Antibody mutations at the surface of CdiI

The target was the ribonuclease toxin immunity protein CdiI from an unclassified Comamonas: MDFPIVLCNDFFPAQAFFNSMKDRDFISTLEEFAKGIGRGFDDAVCEFPGELVSEDQPFKGVKFYLFEDEVVLSKLDFLRVLEEACLIYIARHPGDRIRIEELLGLIEVRNDIFNDTGGK

The starting antibody Fv, with heavy (HC) and light (LC) chains each numbered sequentially, was: VH: EVQLVQSGAEVKKPGASVKVSCKASGYTLTINSIHWVRQAPGQGLEWMGRILNFGRDTNYAQKFQGRVTMTRDTSISTAYMELSRLRSDDTAVYYCARVILYYWGQGTLVTVSS VL: QSVLTQPPSVSEAPRQRVTISCSGSSSNFGDDDFHWYQQLPGKAPKLLIYYNDERDAGVSDRFSGSKSGTSASLAISGLQSEDEADYYCAATDYSADTYVFGGGTKLTVL

Predicted starting complex, target first:
Amino acid sequence: MDFPIVLCNDFFPAQAFFNSMKDRDFISTLEEFAKGIGRGFDDAVCEFPGELVSEDQPFKGVKFYLFEDEVVLSKLDFLRVLEEACLIYIARHPGDRIRIEELLGLIEVRNDIFNDTGGK
Amino acid sequence: EVQLVQSGAEVKKPGASVKVSCKASGYTLTINSIHWVRQAPGQGLEWMGRILNFGRDTNYAQKFQGRVTMTRDTSISTAYMELSRLRSDDTAVYYCARVILYYWGQGTLVTVSS
Amino acid sequence: QSVLTQPPSVSEAPRQRVTISCSGSSSNFGDDDFHWYQQLPGKAPKLLIYYNDERDAGVSDRFSGSKSGTSASLAISGLQSEDEADYYCAATDYSADTYVFGGGTKLTVL
């Protein structure tokens, strides 16, 4: 497990997502997160509000699901878990630390990707 | 929302030092680099360096190596930039910034004159 | 030698389009991402475009960025008087572990 993150039981679909992620996919995943674009690893998927179709229930934050189970993390909870993953990655790849910090910062400042703004 | 609030303007004589503070408010992720950028009157932006939380604690532009010291006090979310052996061409507005320089402080005018 | 070169000034009439260039050396900036800042008179710089072509939230779609090789461009369409500012490109130099600004371009709307 490249990202052995442990979360509370209510956040298990998010834990499964990060636990399934590999080093080789980490930077590209952050780049997509900065655009409000989710990803899937095995059966664990994350989704941002801007990816909803008109029939879906809106949410604020980031949705994670694993089969029938789902959870929505607040922006703050999501950023804290993502920072933990960043620290794990940087410990193995210290040469990437500035790039990772820049990407995490861009995700942090994008309030719009955590809200349903009607795709605007 | 993150805000960066800097200390007030300073007037210094050549040979003195100046220490500018930058207090962050909002949220507190531990990956929180602070950059320092200055701008002399009528001139462009000049990156001075950054202070990092891990790996390397600081990284300075070569021009300022040996004259600049960047520190932080995480207990009060404040970063500091100290520039020593001031000369008249150090007269500038000094900014702190973070996140690909997305958040900027309001700037601190440092005037160095005899 | 990490240098980003911009024209010192550009000017254009209202409602027209202007392009501001930013050129880096091929050895240091071939894979780099470029950022663009607007600095209004008396204000701190403001990030407009990051990672070549991503607009910050709230930035008008009149602003667009692009990259070709080691060169980047900022285009502003439908020019308005409030667009008069200094514009800076920037990039991280990952080999030197530094951040690099272009020299800046003063835009005048005539």

All structures and binding outcomes here came from computed predictions, not measurements.

A quick pass on HC S33P + HC R50A + LC Y51N suggested weaker predicted binding. HC Ser33 (CDR-H1) had hydrogen-bonded to target Glu101 through backbone and side chain, HC Arg50 (CDR-H2) had touched target Ile98, and LC Tyr51 (CDR-L2) had met target Arg99, Leu103 and Leu106. The variant could not be placed reliably, perhaps because proline lacks a backbone NH and the other replacements were shorter. The starting design remained the template.

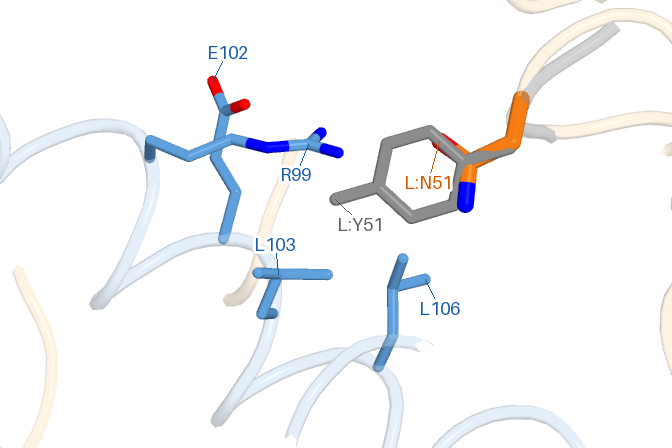
LC Y51N overlaid on the earlier pose near target Arg99 and Leu106, with the old side chain gray, the new orange and target residues blue. Each close-up shows one of several predicted models, with close polar atoms joined by dashes; some don't hold up in repeat predictions, and the text doesn't count them.

In a word, the prediction for HC N32V + HC S33G was "better". In CDR-H1, Asn32 had only grazed target Glu101, whereas valine rested against target Gly105, where the missing side chain plausibly leaves room for a nonpolar group. HC Gly33 gave up serine's side-chain bond to Glu101 but kept the backbone one, and HC Asp57 gained contact with target Arg97. This pair became the template.

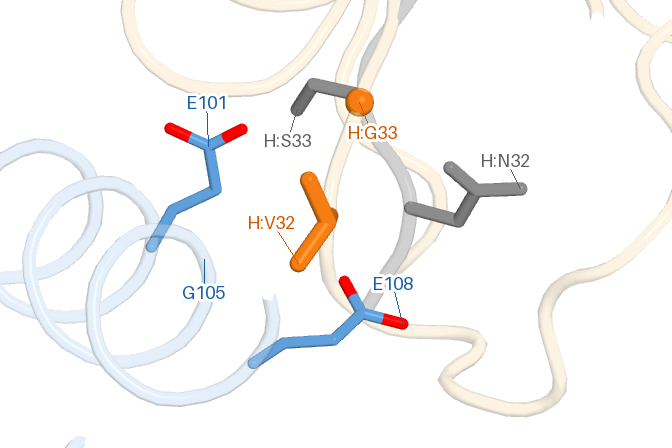
HC N32V + HC S33G near target Glu101 and Gly105.

The call for HC I31L + LC G30E was that predicted binding went down. HC Leu31 (CDR-H1) kept isoleucine's contacts with target Glu83 and Leu104 but traded target Leu87 for Ile90, which HC Phe54 stopped touching. LC position 30 (CDR-L1) had no lasting target contact either way. The hydrogen bond from LC Tyr50 to target Arg110 also disappeared, and neither mutation could be blamed alone.

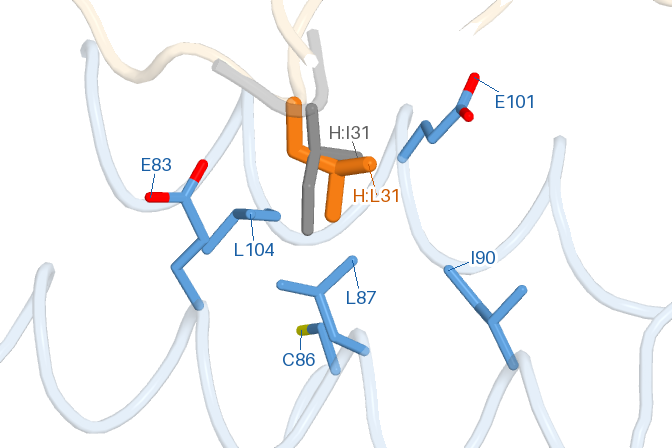
HC I31L near target Glu83, Leu87 and Ile90.

As a group, HC I31L + HC F54Y + HC G55D appeared to disfavor modelled binding. HC Leu31 again reached target Ile90, while in CDR-H2 the ring at 54 moved from Ile90 to target Leu87. HC Asp55 formed a salt bridge with target Arg97 where glycine had made no steady contact, but LC Asp97 lost its own bridge to that arginine.

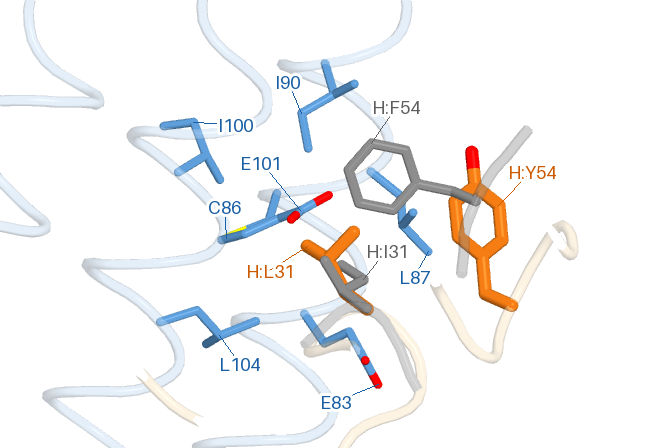
HC I31L + HC F54Y near target Leu87 and Ile90.

With HC I31L + LC F29V, recognition of the target was predicted to deteriorate sharply. HC Leu31 added target Cys86 and Ile90 to its contacts, while HC Phe54 lost Ile90, HC Asp57 lost target Arg97 and LC Tyr94 stopped leaning on target Glu102. LC position 29 (CDR-L1) stayed off the target, so the smaller valine may have removed internal support for its loop.

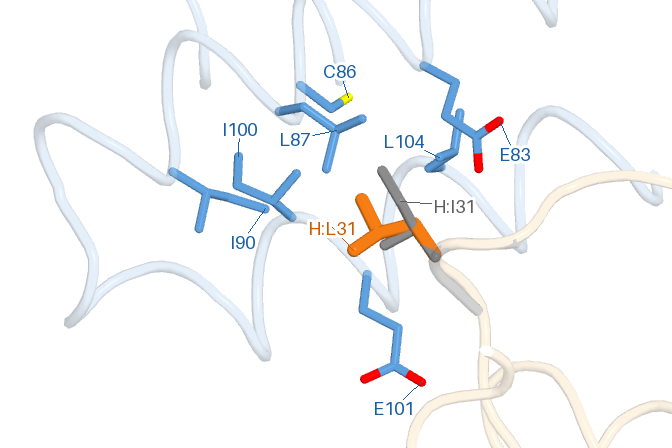
HC I31L near target Cys86, Leu87 and Ile90.

At a glance, HC I31L + HC G55D seemed to hurt predicted binding. HC Leu31 took over target Ile90 from HC Phe54. HC Asp55 again paired with target Arg97, while HC Asp57 lost that contact and LC Asp97 lost its salt bridge. The extra carboxylate probably competed for an arginine that already had partners.

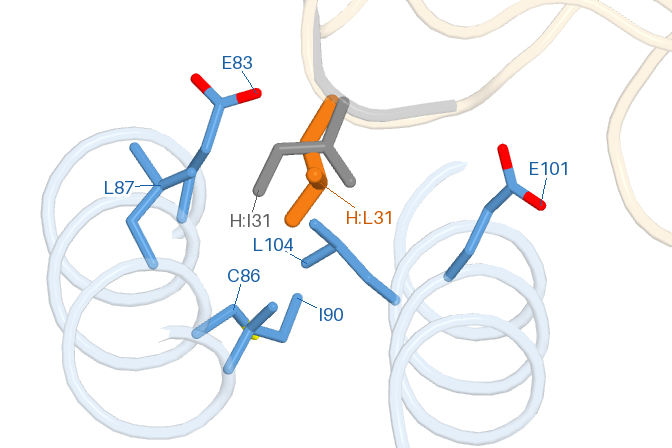
HC I31L near target Glu83, Ile90 and Leu104.

The computed verdict on HC I31D + HC F54Y was "far worse". HC Ile31 had lain against target Glu83, Leu87 and Leu104, and HC Phe54 against target Ile90, but the variant gave no dependable pose. Aspartate was the likelier culprit, since it would put a negative charge among hydrophobic side chains and beside a glutamate.

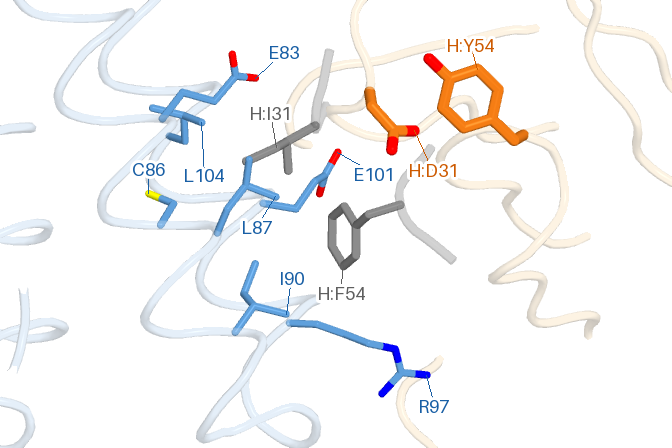
HC I31D + HC F54Y overlaid on the earlier pose near target Glu83, Leu87 and Leu104.

For HC L29M + HC I100P, the call was a drop in predicted binding. HC Met29 (CDR-H1) kept leucine's contacts with target Leu79, Leu104 and Glu108 but lost Glu83. HC Pro100 (CDR-H3) stayed on target Glu102 and exchanged Leu106 for Gly105, giving up a hydrophobic partner. CDR-H2 also lost contacts with target Arg97 and Ile98. The template still carried only the second step's mutations.

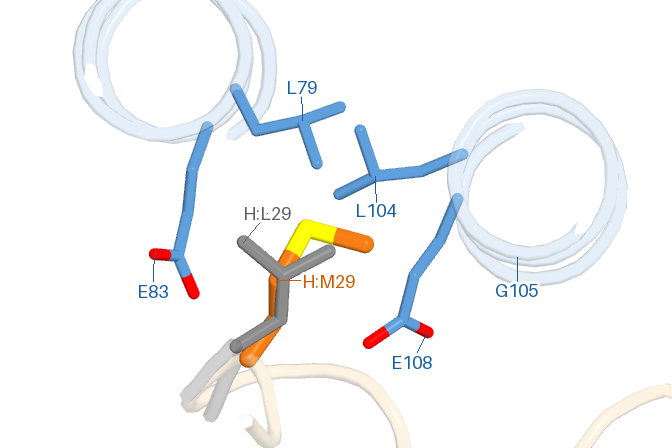
HC L29M near target Leu79, Glu83 and Leu104.

Taken together, HC I31L + HC V99A appeared to favor modelled binding. HC Leu31 made its familiar trade of target Leu87 for Ile90. In CDR-H3, Ala99 kept valine's contact with target Gly105 but lost Val109. A smaller side chain may have let the loop sit more comfortably against the helix, although the contacts showed no clear gain. Earlier losses with HC I31L therefore may have depended on its companions. This variant became the template.

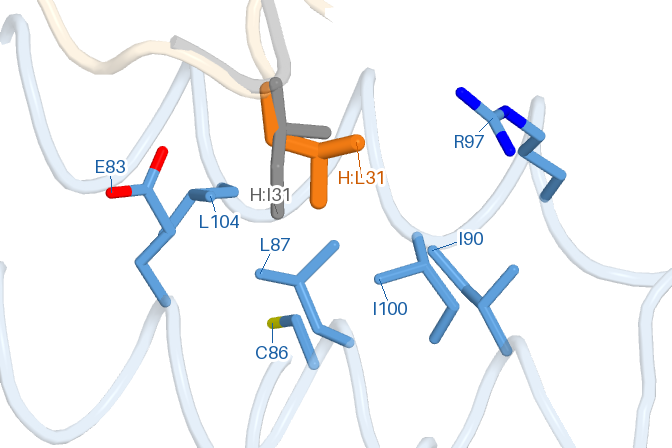
HC I31L near target Leu87, Ile90 and Leu104.

With HC T30K + LC G30E, target recognition was expected to weaken. HC Lys30 (CDR-H1) kept threonine's backbone bond to target Glu83 without forming a salt bridge, and LC Glu30 stayed off the target. HC Arg50 even gained a bridge to target Glu101, so the contacts did not explain the loss.

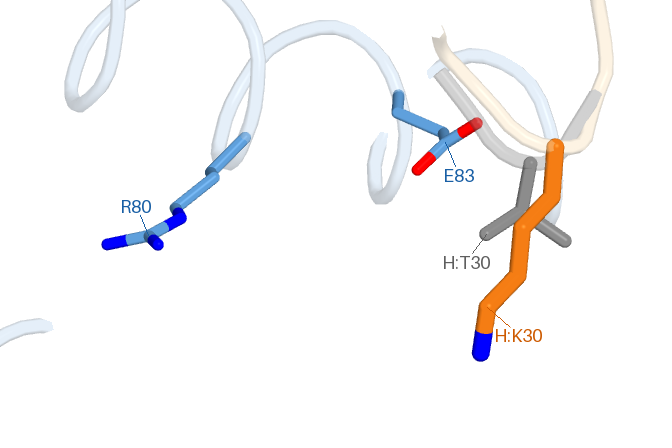
HC T30K near target Arg80 and Glu83.

A first look at HC Y103V + LC T92I suggested poorer predicted binding. HC Val103 (CDR-H3) still touched target Val109, as tyrosine had. LC Ile92 (CDR-L3) added contact with target Ile98 but, lacking threonine's hydroxyl, could not hydrogen-bond to target Glu102. LC Tyr94 lost its bond to Glu102 too, probably leaving that carboxylate poorly satisfied.

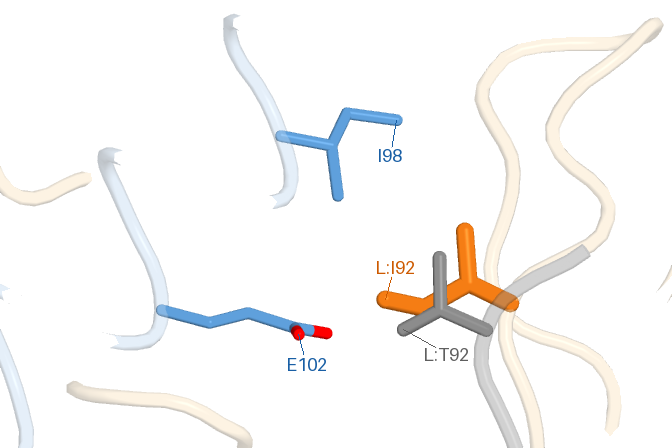
LC T92I near target Ile98 and Glu102.

One word for the modelled effect of HC L52Q + HC Y102I was "worse". HC Gln52 (CDR-H2) gave up leucine's contact with target Arg97 and hydrogen-bonded to target Glu101, while HC Gly33 lost its backbone bond there. HC Ile102 (CDR-H3) kept target Val109 and added Leu106, but LC Tyr50 lost its bond to target Arg110. The new contacts apparently did not repay those lost.

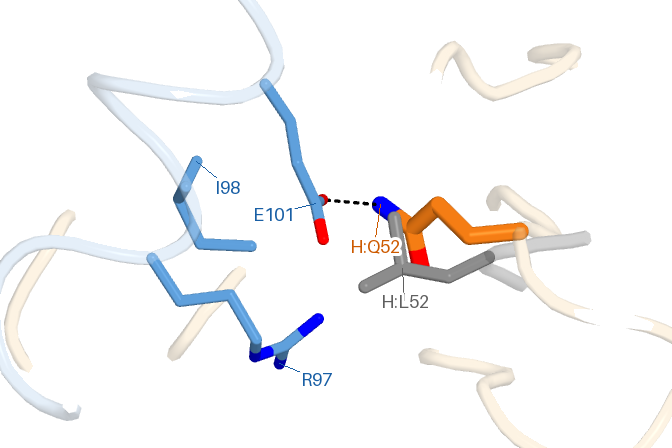
HC L52Q near target Arg97 and Glu101.

Predicted binding was called down for HC R50Y + HC F54W. HC Tyr50 touched target Ile98 as arginine had, and HC Trp54 reached target Leu87, whereas phenylalanine had only brushed target Arg97. The contacts gave no clear reason, though losing a positive charge near target Glu101 may have mattered.

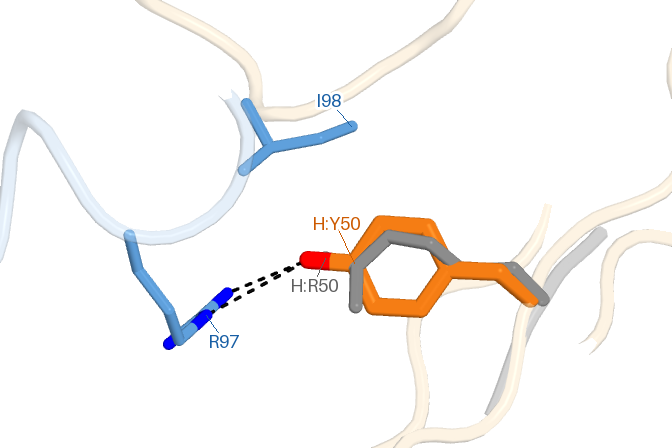
HC R50Y near target Arg97 and Ile98.

In combination, HC F54Y + LC G30E + LC D32Y appeared to favor predicted binding. HC Tyr54 lay against both target Leu87 and Ile90, a hydrophobic patch suited to an aromatic ring, which phenylalanine had left in the template. Neither CDR-L1 position held a steady target contact before or after. HC Tyr54 was thus the most visible explanation, but it was never tested alone and had appeared in earlier losing combinations. These mutations were kept.

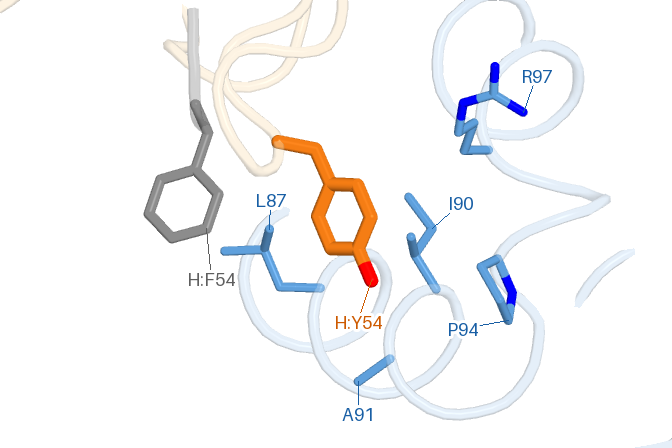
HC F54Y near target Leu87 and Ile90, with the old binder overlaid on the new pose.

That last variant was the best overall, with a confidently modelled interface and far better predicted binding than the start. It carried HC I31L + HC N32V + HC S33G + HC F54Y + HC V99A + LC G30E + LC D32Y: VH: EVQLVQSGAEVKKPGASVKVSCKASGYTLTLVGIHWVRQAPGQGLEWMGRILNYGRDTNYAQKFQGRVTMTRDTSISTAYMELSRLRSDDTAVYYCARAILYYWGQGTLVTVSS VL: QSVLTQPPSVSEAPRQRVTISCSGSSSNFEDYDFHWYQQLPGKAPKLLIYYNDERDAGVSDRFSGSKSGTSASLAISGLQSEDEADYYCAATDYSADTYVFGGGTKLTVL

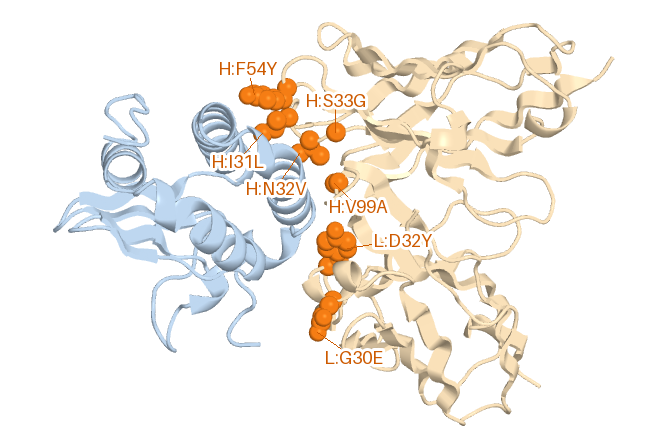
The final complex, with the target pale blue, the binder pale orange and mutated side chains as orange spheres.

On this largely helical surface, the predictions favored hydrophobic side chains at HC 29, 31 and 32 around target Leu104, with tyrosine at HC 54 covering target Leu87 and Ile90. Small residues suited HC 33 and 99, while HC Ile100, LC Tyr50 and LC Tyr51 covered target Leu106.

The favored design also gave the target's charged residues partners: the CDR-H1 backbone for Glu83 and Glu101, the LC Thr92 and LC Tyr94 hydroxyls for Glu102, HC Arg98 for Glu108, and HC Asp57 and LC Asp97 for Arg97. With the caveat that every mutation came in company, the predictions argued against acids at HC 31 or 55, proline at HC 33 or 100, glutamine at HC 52, losing the hydroxyl at LC 92, and shrinking LC Phe29.